Nanobody mutants against an ERCC4 domain-containing protein

The target was an ERCC4 domain-containing protein from the TACK group: MREPLVVEVLADDREESGGVIEELRRLGATVYIRRLELGDYVVSEDVVVERKTANDFIASIIDRRLFEQARSLLRAFERVIMVVEGDLWSALRWRGVTYKHVLGALSSLALMGVSVVPTSGPRETAYLVYNLARKLQVDEGKRVRVSPTKLRMAKGGKTVREAQLNVIASIPGISYELAERILEHFGTPRRFFAAHPHELRKVRGLGEKRVRKIIEVLDTNCRTGGGARADLSDYLGEGSKTNSQ

The starting nanobody, numbered sequentially along the chain like the target, was: QVQLQESGGGLVQAGGSLRLSCAASGRTSSIFAMGWFRKAPGKEREFVAAILLRYDVTYYADSVKGRFAFSRDNAKNTVYLQMNSLKPEDTAVYYCVASSTWVSLSSGRGRFAYWGQGTQVTVSS

Here is the predicted structure of the unmutated complex.
């Protein structure tokens, strides 16, 4: 008699009351409960599932936490599956968020490489998590790792190159693909951080708006009132005229 | 790319204790799981224990459950296997193992790509 293969899932302890863990166990999965720093369900060494109800998804667009959370997940895992549980379009009518805001968020997640999967409730969410875990743990040879940039970033900065990419990509608006072009252009993060704005614009994908955002992040003095910004026009204009460097 | 160095083996009387150590070096950031296998003369390699390092989730084979325990030093890339209440049946060469991929903790199945050279444990009656 062959020994059955076991599907295993690591679940965040804050998921215990949501119904998904109970359904995973009913499907035959072994579920290990731990406090996870990132994600709700870990289904392999490099694949994570984040669960959001439709209401939570909309709330995260409104409070602007959605993309920071997605970036954090993508730094730690090669593949990020975001489940939107429930009827997203029904949830809009009471929120002051339009279909354009939602589709804008979904398209941004898609371009970041986050796979968004809709489900109708905890039972279907559990089946999705179970099926992902089975495909990754039992159905060897079906794993697809086709993105060299995603593969590098999924290691969370474990190599020097991955750490360099993570440092550059931490700036809002810089994708991992753009961070790779930046690193290739400048060679090191130090050279990138020291580069004059006109050198930054030589990198494909770094337009004027993106360069301005980079300078804002790098040059704003943290001691001058929290939300205060360094005067970027002084840096761009006065630095190039009065500083003979 | 990953090197594993075991230590702590030796001769002990039945009922005694030993602590095995395994120090990892090289590209240790790629290690997802570590564990121990043992090989006794005339027997096939046997899974002993494993740990998912990031999540601190452990599993022990039934033959050692309650007698063997993992620990580790947070400041070092070192795991320890505390072996208590040793029996002559525990006599084997113990191998530290590591994997960069998922391994089944409930069955000890998985691909351990990295192996140490082994350390002899001998339990006399």
């Amino acid at each position: 008699m062959r020994e059955p293969l076991v599907v295993e899932v690591l679940a965040d302890d804050r998921e215990e009351s949501g119904g998904v863990i109970e359904e995973l166990r009913r499907l035959g999965a072994t579920v290990y409960i731990r406090r996870l720093e990132l994600g709700d369900y870990v289904v392999s060494e490099d694949v994570v599932v984040e669960r959001k109800t439709a209401n939570d998804f909309i709330a995260s667009i409104i409070d602007r936490r959605l993309f920071e959370q997605a970036r954090s997940l993508l730094r730690a895992f090669e593949r990020v599956i975001m489940v939107v549980e429930g009827d997203l379009w029904s949830a809009l009518r009471w929120r002051g968020v339009t279909y354009k805001h939602v589709l804008g968020a979904l398209s941004s997640l898609a371009l970041m490489g986050v796979s968004v999967v809709p489900t109708s409730g905890p039972r279907e969410t559990a089946y999705l998590v179970y099926n992902l875990a089975r495909k990754l743990q039992v159905d060897e040879g079906k794993r697809v790792r086709v993105s060299p940039t995603k593969l590098r970033m999924a290691k969370g900065g474990k190599t020097v190159r991955e750490a360099q990419l993570n440092v550059i990509a931490s700036i809002p608006g810089i994708s991992y693909e753009l961070a790779e072009r930046i690193l290739e252009h400048f060679g090191t993060p130090r050279r990138f951080f020291a580069a004059h704005p006109h050198e930054l614009r030589k990198v494909r994908g770094l337009g004027e708006k993106r360069v301005r955002k980079i300078i804002e992040v790098l040059d704003t003095n943290c001691r001058t009132g929290g939300g205060a910004r360094a005067d970027l026009s002084d840096y761009l204009g006065e630095g190039s005229k009065t500083n003979s460097q | 790319q990953v090197q594993l160095q075991e230590s702590g083996g030796g001769l002990v009387q039945a009922g005694g204790s030993l602590r095995l150590s395994c120090a990892a070096s090289g590209r240790t950031s790629s290690i997802f799981a570590m564990g121990w296998f043992r090989k006794a003369p005339g027997k096939e390699r046997e899974f002993v224990a494993a740990i998912l390092l990031r999540y601190d989730v452990t599993y022990y084979a039934d033959s050692v459950k309650g007698r063997f325990a993992f620990s580790r030093d947070n400041a070092k890339n070192t795991v320890y296997l505390q072996m208590n209440s040793l029996k002559p049946e525990d006599t084997a060469v113990y191998y530290c193992v590591a994997s960069s991929t998922w391994v089944s903790l409930s069955s000890g199945r998985g691909r351990f790509a990295y192996w140490g050279q082994g350390t002899q444990v001998t339990v006399s009656s």

All structures, and all calls on whether a mutation strengthened, weakened or maintained binding, came from computation rather than measurement.

The first mutant, L52M/S104P, scored above the starting nanobody and became the working design. In CDR2, L52 had rested against target L10, whereas methionine only grazed target E8 and Y32. In CDR3, proline lacked the hydroxyl that S104 had used to hydrogen-bond to target E8, and lay against target V6 instead. The pose shifted: binder W102 left target L10, reached V42 and formed its own hydrogen bond to E8, while binder S107 met target V6. This rearrangement may have supplied the gain, but neither mutation could be credited alone.

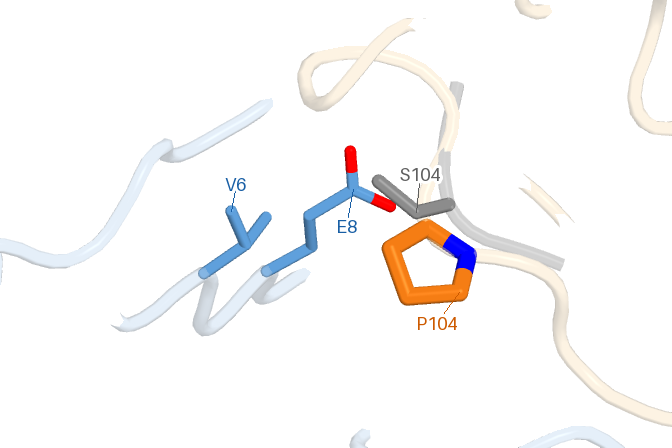
Binder mutation S104P beside target V6 and E8, with the old side chain in gray, the new one in orange and target residues in blue. Dashes in these pictures mark polar contacts in a single prediction; some don't hold up in repeat predictions, and the text doesn't count them.

Y55P/P104K scored far below the working design. Binder Y55, in CDR2, had sat on a hydrophobic patch formed by target L10, L36 and V42, and P104 had touched target V6. The mutant could not be placed reliably on the target. Proline probably covered much less of the patch than an aromatic ring, although the new charge at 104 may also have contributed.

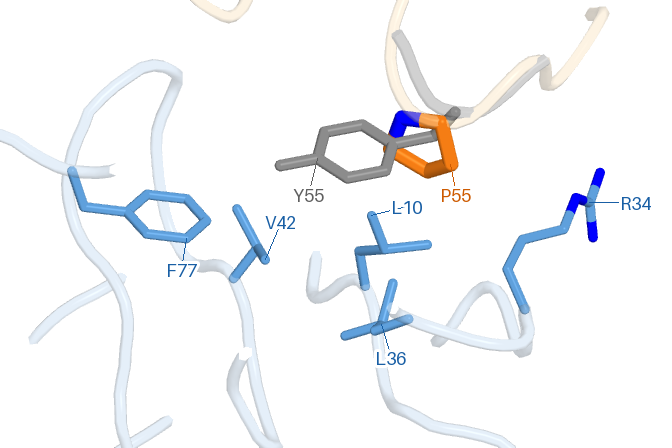
Y55P laid onto the earlier design's pose, with target L10, R34, L36, V42 and F77.

P104Q was predicted to be harmless, scoring about level with the working design, and was not kept. Where proline had contacted target V6, glutamine spread across L5, V6 and E8 and hydrogen-bonded to the V6 backbone. Binder L105 and R109 also gained contacts, but W102 lost target V42 and S107 lost target V6, so gains and losses may have cancelled.

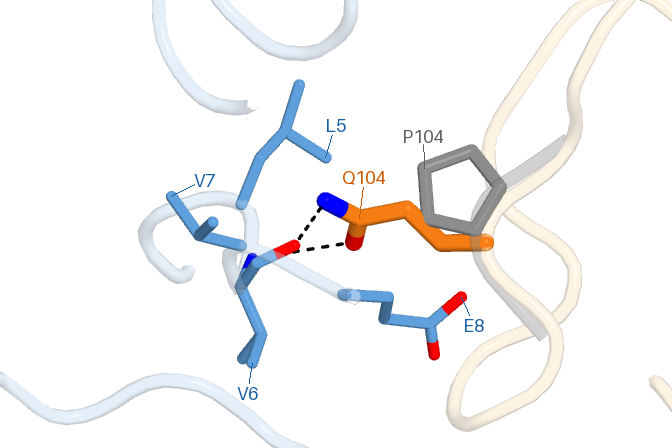
P104Q next to target L5, V6, V7 and E8.

The CDR3 pair S100K/L105F was predicted to be helpful, and both mutations entered the working design. Position 100 only brushed target E45, whether serine or lysine. Position 105 kept its hydrogen bond to target E8, made through the backbone and so available to either residue. Binder M52 settled against target Y32. A lysine near a glutamate might have been electrostatically favorable, but no salt bridge appeared, and the contacts left the gain largely unexplained.

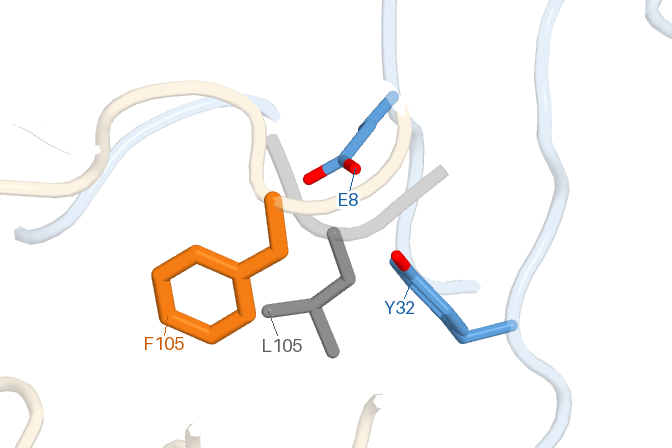
L105F with target E8 and Y32.

Y55L/R111K was predicted to be very harmful. Before the change, Y55 had covered target L10, L36 and V42, and R111 in CDR3 had formed a salt bridge with target E140. Afterwards there was no dependable pose. Lysine preserved the positive charge, so the likelier cause was leucine, which is hydrophobic but lacks the reach and flat face of tyrosine.

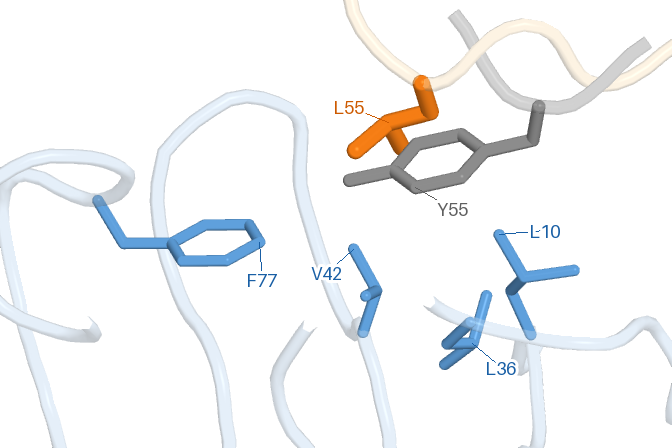
Y55L facing target L10, L36, V42 and F77.

T28N, in CDR1, scored below the working design. Neither threonine nor asparagine made any lasting contact with the target, so the interface offered no explanation for the drop.

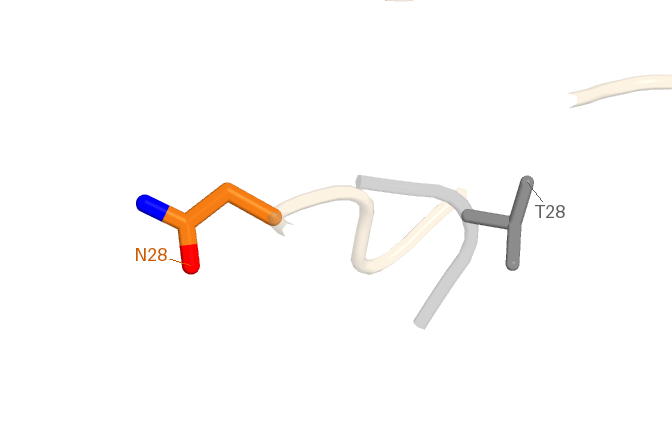
T28N with the old binder laid onto the new pose and no target residue near enough to draw.

With Y55H/R111N, the nanobody scored far below the working design. No trustworthy arrangement of the complex emerged. Histidine kept a ring at 55, but a smaller and more polar one, plausibly a poor match for target L10, L36 and V42. Asparagine also removed the charge that had paired with target E140, and this mutant could not separate the two effects.

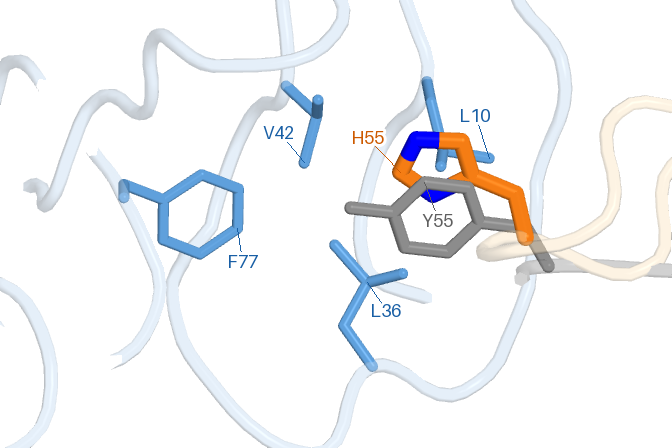
Y55H superimposed on the earlier design's pose, near target L10, L36, V42 and F77.

F32R/W102T was predicted to be severely harmful. F32, in CDR1, had leaned on target E45. W102 had been the hub of CDR3, contacting target E8, V9, L10, Y32, V42, V43 and S44, with a hydrogen bond to E8 and another through its backbone to E45. The mutant had no convincing pose. Threonine is far too small to fill the space of a tryptophan, which probably mattered, though the arginine may have shared the blame.

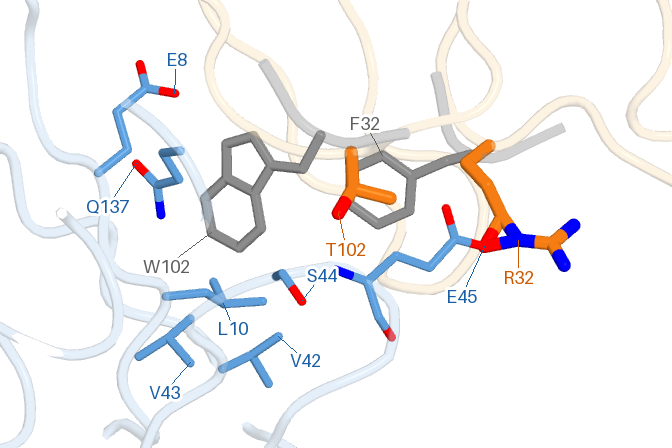
W102T and F32R with target E8, L10, V42, V43, S44, E45 and Q137.

V103I scored about the same as the working design, which kept its valine. Both side chains at this CDR3 position made only glancing contact with target E8, so the extra carbon apparently had little to press against.

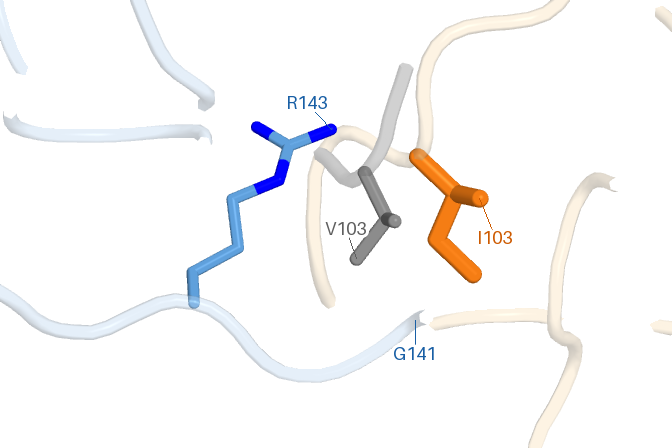
V103I shown with target G141 and R143.

M52I/P104H came out far below the working design. M52 had lain against target Y32, while isoleucine only skimmed target L10. P104, by then touching target E8 and Q137, gave way to a histidine that contacted L5 and Q137 and hydrogen-bonded to the backbones of V6 and Q137. The nanobody moved, bringing its V57 onto target L10 and taking W102 off target V42. Either the branched isoleucine or the bulkier histidine could have forced the shift, and the added hydrogen bonds evidently did not compensate.

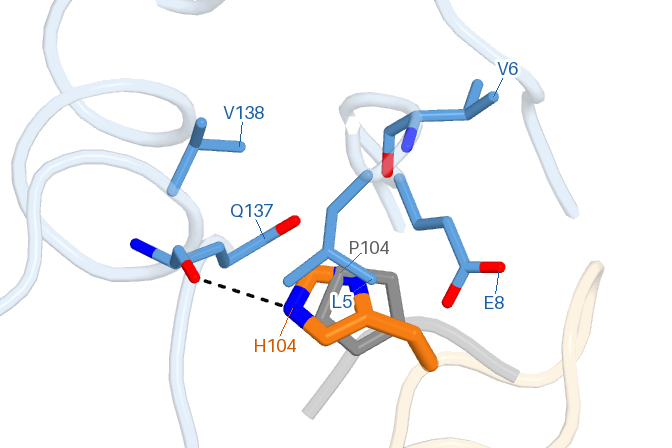
P104H among target L5, V6, E8, Q137 and V138.

For F32L/T101I, the predicted effect was very harmful. Binder F32 and T101 had both pressed against target E45, from CDR1 and CDR3 respectively, and the mutant could not be positioned with confidence. An aromatic ring and a small polar side chain may have suited that acidic loop residue better than two aliphatic groups, but neither mutation was tried separately.

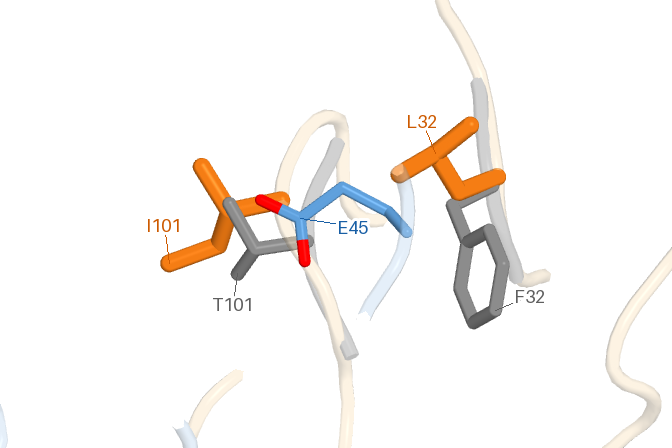
F32L and T101I laid onto the earlier design's pose, beside target E45.

R111D scored above the working design and was carried forward. Arginine had formed a salt bridge with target E140, whereas aspartate had no persistent target contact. Elsewhere, binder Y59 came to rest on target Y32. The salt bridge was therefore dispensable in the model. Releasing it may have let CDR2 sit better, though the contacts did not establish why reversing the charge helped.

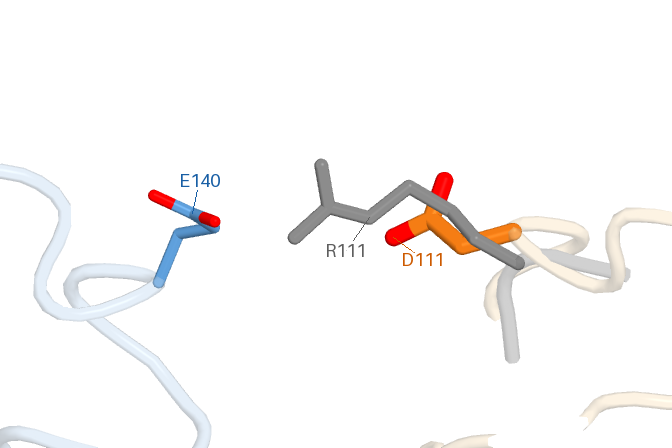
R111D and target E140.

Y55L, now made alone, scored far below the working design. With leucine in place of the tyrosine that had spanned target L10, L36 and V42, no reliable pose remained. This isolated position 55 and suggested that hydrophobicity was not enough there: the patch seemed to need the size and shape of the tyrosine ring.

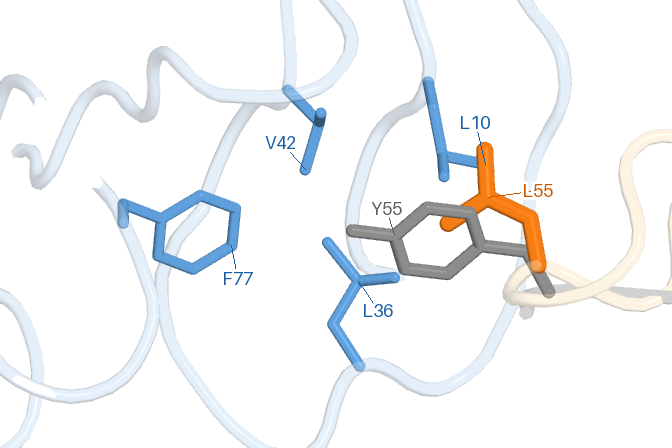
Y55L overlaid on the earlier design's pose, with target L10, L36, V42 and F77.

The adjacent CDR2 mutations R54K/Y55H were predicted to be strongly harmful. R54 had only fringe contact with target E45, A76 and F77, while Y55 had occupied the hydrophobic patch. The mutant's placement was uncertain. Since lysine retained the charge at a peripheral position, histidine was the more probable cause, in line with the other mutants that replaced Y55.

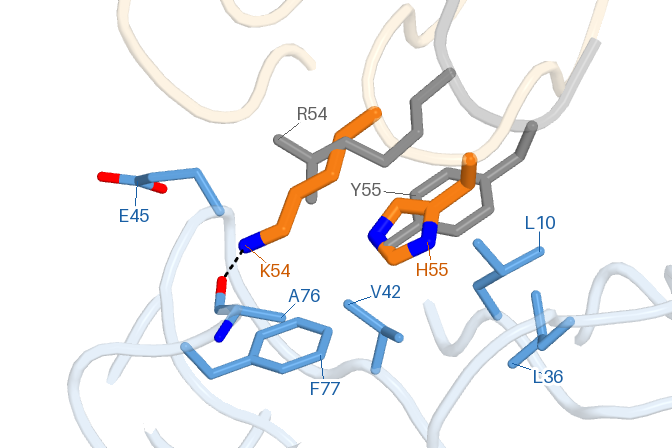
Y55H and R54K with target L10, L36, V42, E45, A76 and F77.

W102L/P104Y scored far below the working design. W102 had bridged the target strands carrying E8 to L10 and V42 to S44 and had reached Q137, while P104 had touched target E8. No credible complex was modelled for the mutant. Leucine has neither the broad surface of tryptophan nor its ring NH for hydrogen bonding, and tyrosine may have been too bulky at 104. Either could have accounted for the loss.

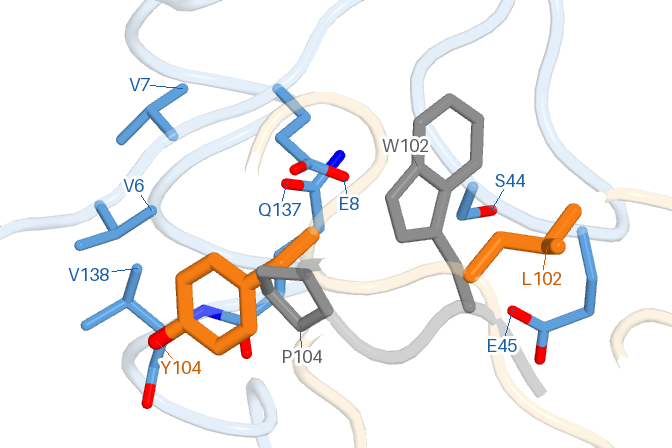
W102L and P104Y laid onto the earlier design's pose, with target V6, V7, E8, S44, E45, Q137 and V138.

Y59R was predicted to be harmful and was dropped. The CDR2 tyrosine had lain against target Y32, but arginine found no stable partner. Binder W102 also lost target V9 and L10, and P104 lost target E8. Those losses, with that of the aromatic pairing, seemed to outweigh a new hydrogen bond from the Y55 backbone to target R34 and a new contact between S106 and target V6.

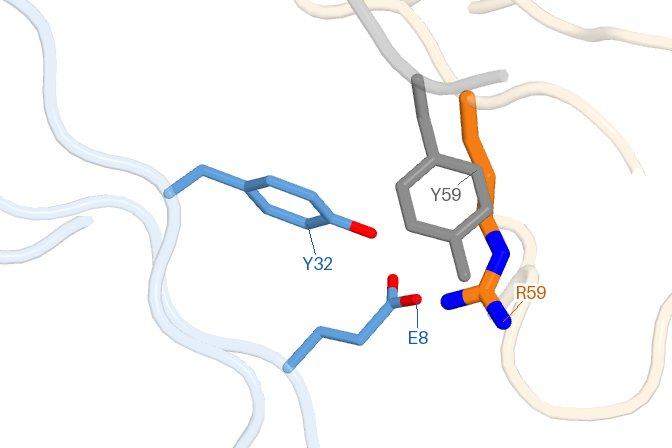
Y59R near target E8 and Y32.

The best design overall was L52M/S100K/S104P/L105F/R111D. It scored far above the starting nanobody, and its interface was predicted with moderate confidence. Its sequence was: QVQLQESGGGLVQAGGSLRLSCAASGRTSSIFAMGWFRKAPGKEREFVAAIMLRYDVTYYADSVKGRFAFSRDNAKNTVYLQMNSLKPEDTAVYYCVASKTWVPFSSGRGDFAYWGQGTQVTVSS

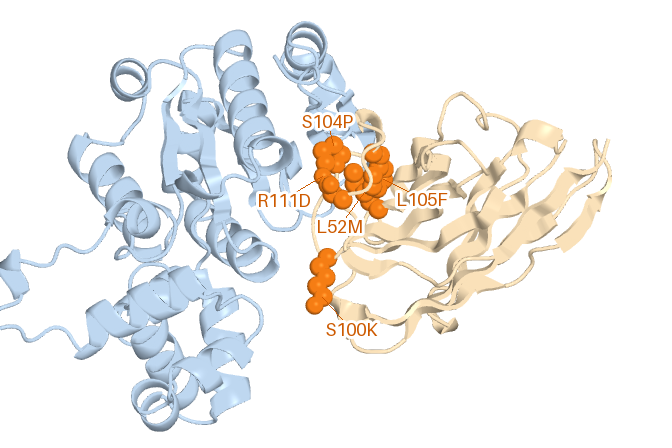
The whole final complex, with the target in pale blue, the binder in pale orange and side chains that differ from the start as orange spheres.

The predictions favored a binder built around two large aromatic side chains: Y55 on the hydrophobic patch of target L10, L36 and V42, and W102 across the target strands, hydrogen-bonded to E8 and, through its backbone, to E45. The evidence was firmest for Y55, since W102 was only changed alongside other residues. Around these, binder M52, V57 and Y59 gathered on target Y32, with tyrosine preferred to arginine at 59, and the D56 backbone bonded to target R34. Binder F32 and T101 flanked target E45, while the F105 backbone and the small, polar S106 hydrogen-bonded to target E8.

The predictions accepted proline or glutamine at binder position 104 and valine or isoleucine at 103, and preferred aspartate to arginine at 111. They disfavored mutants with smaller side chains at 55 or 102, the aliphatic pair at 32 and 101, M52I combined with P104H, and asparagine at 28. Keeping the aromatic core seated appeared to matter more for predicted binding than hydrogen bonds or salt bridges at its edge.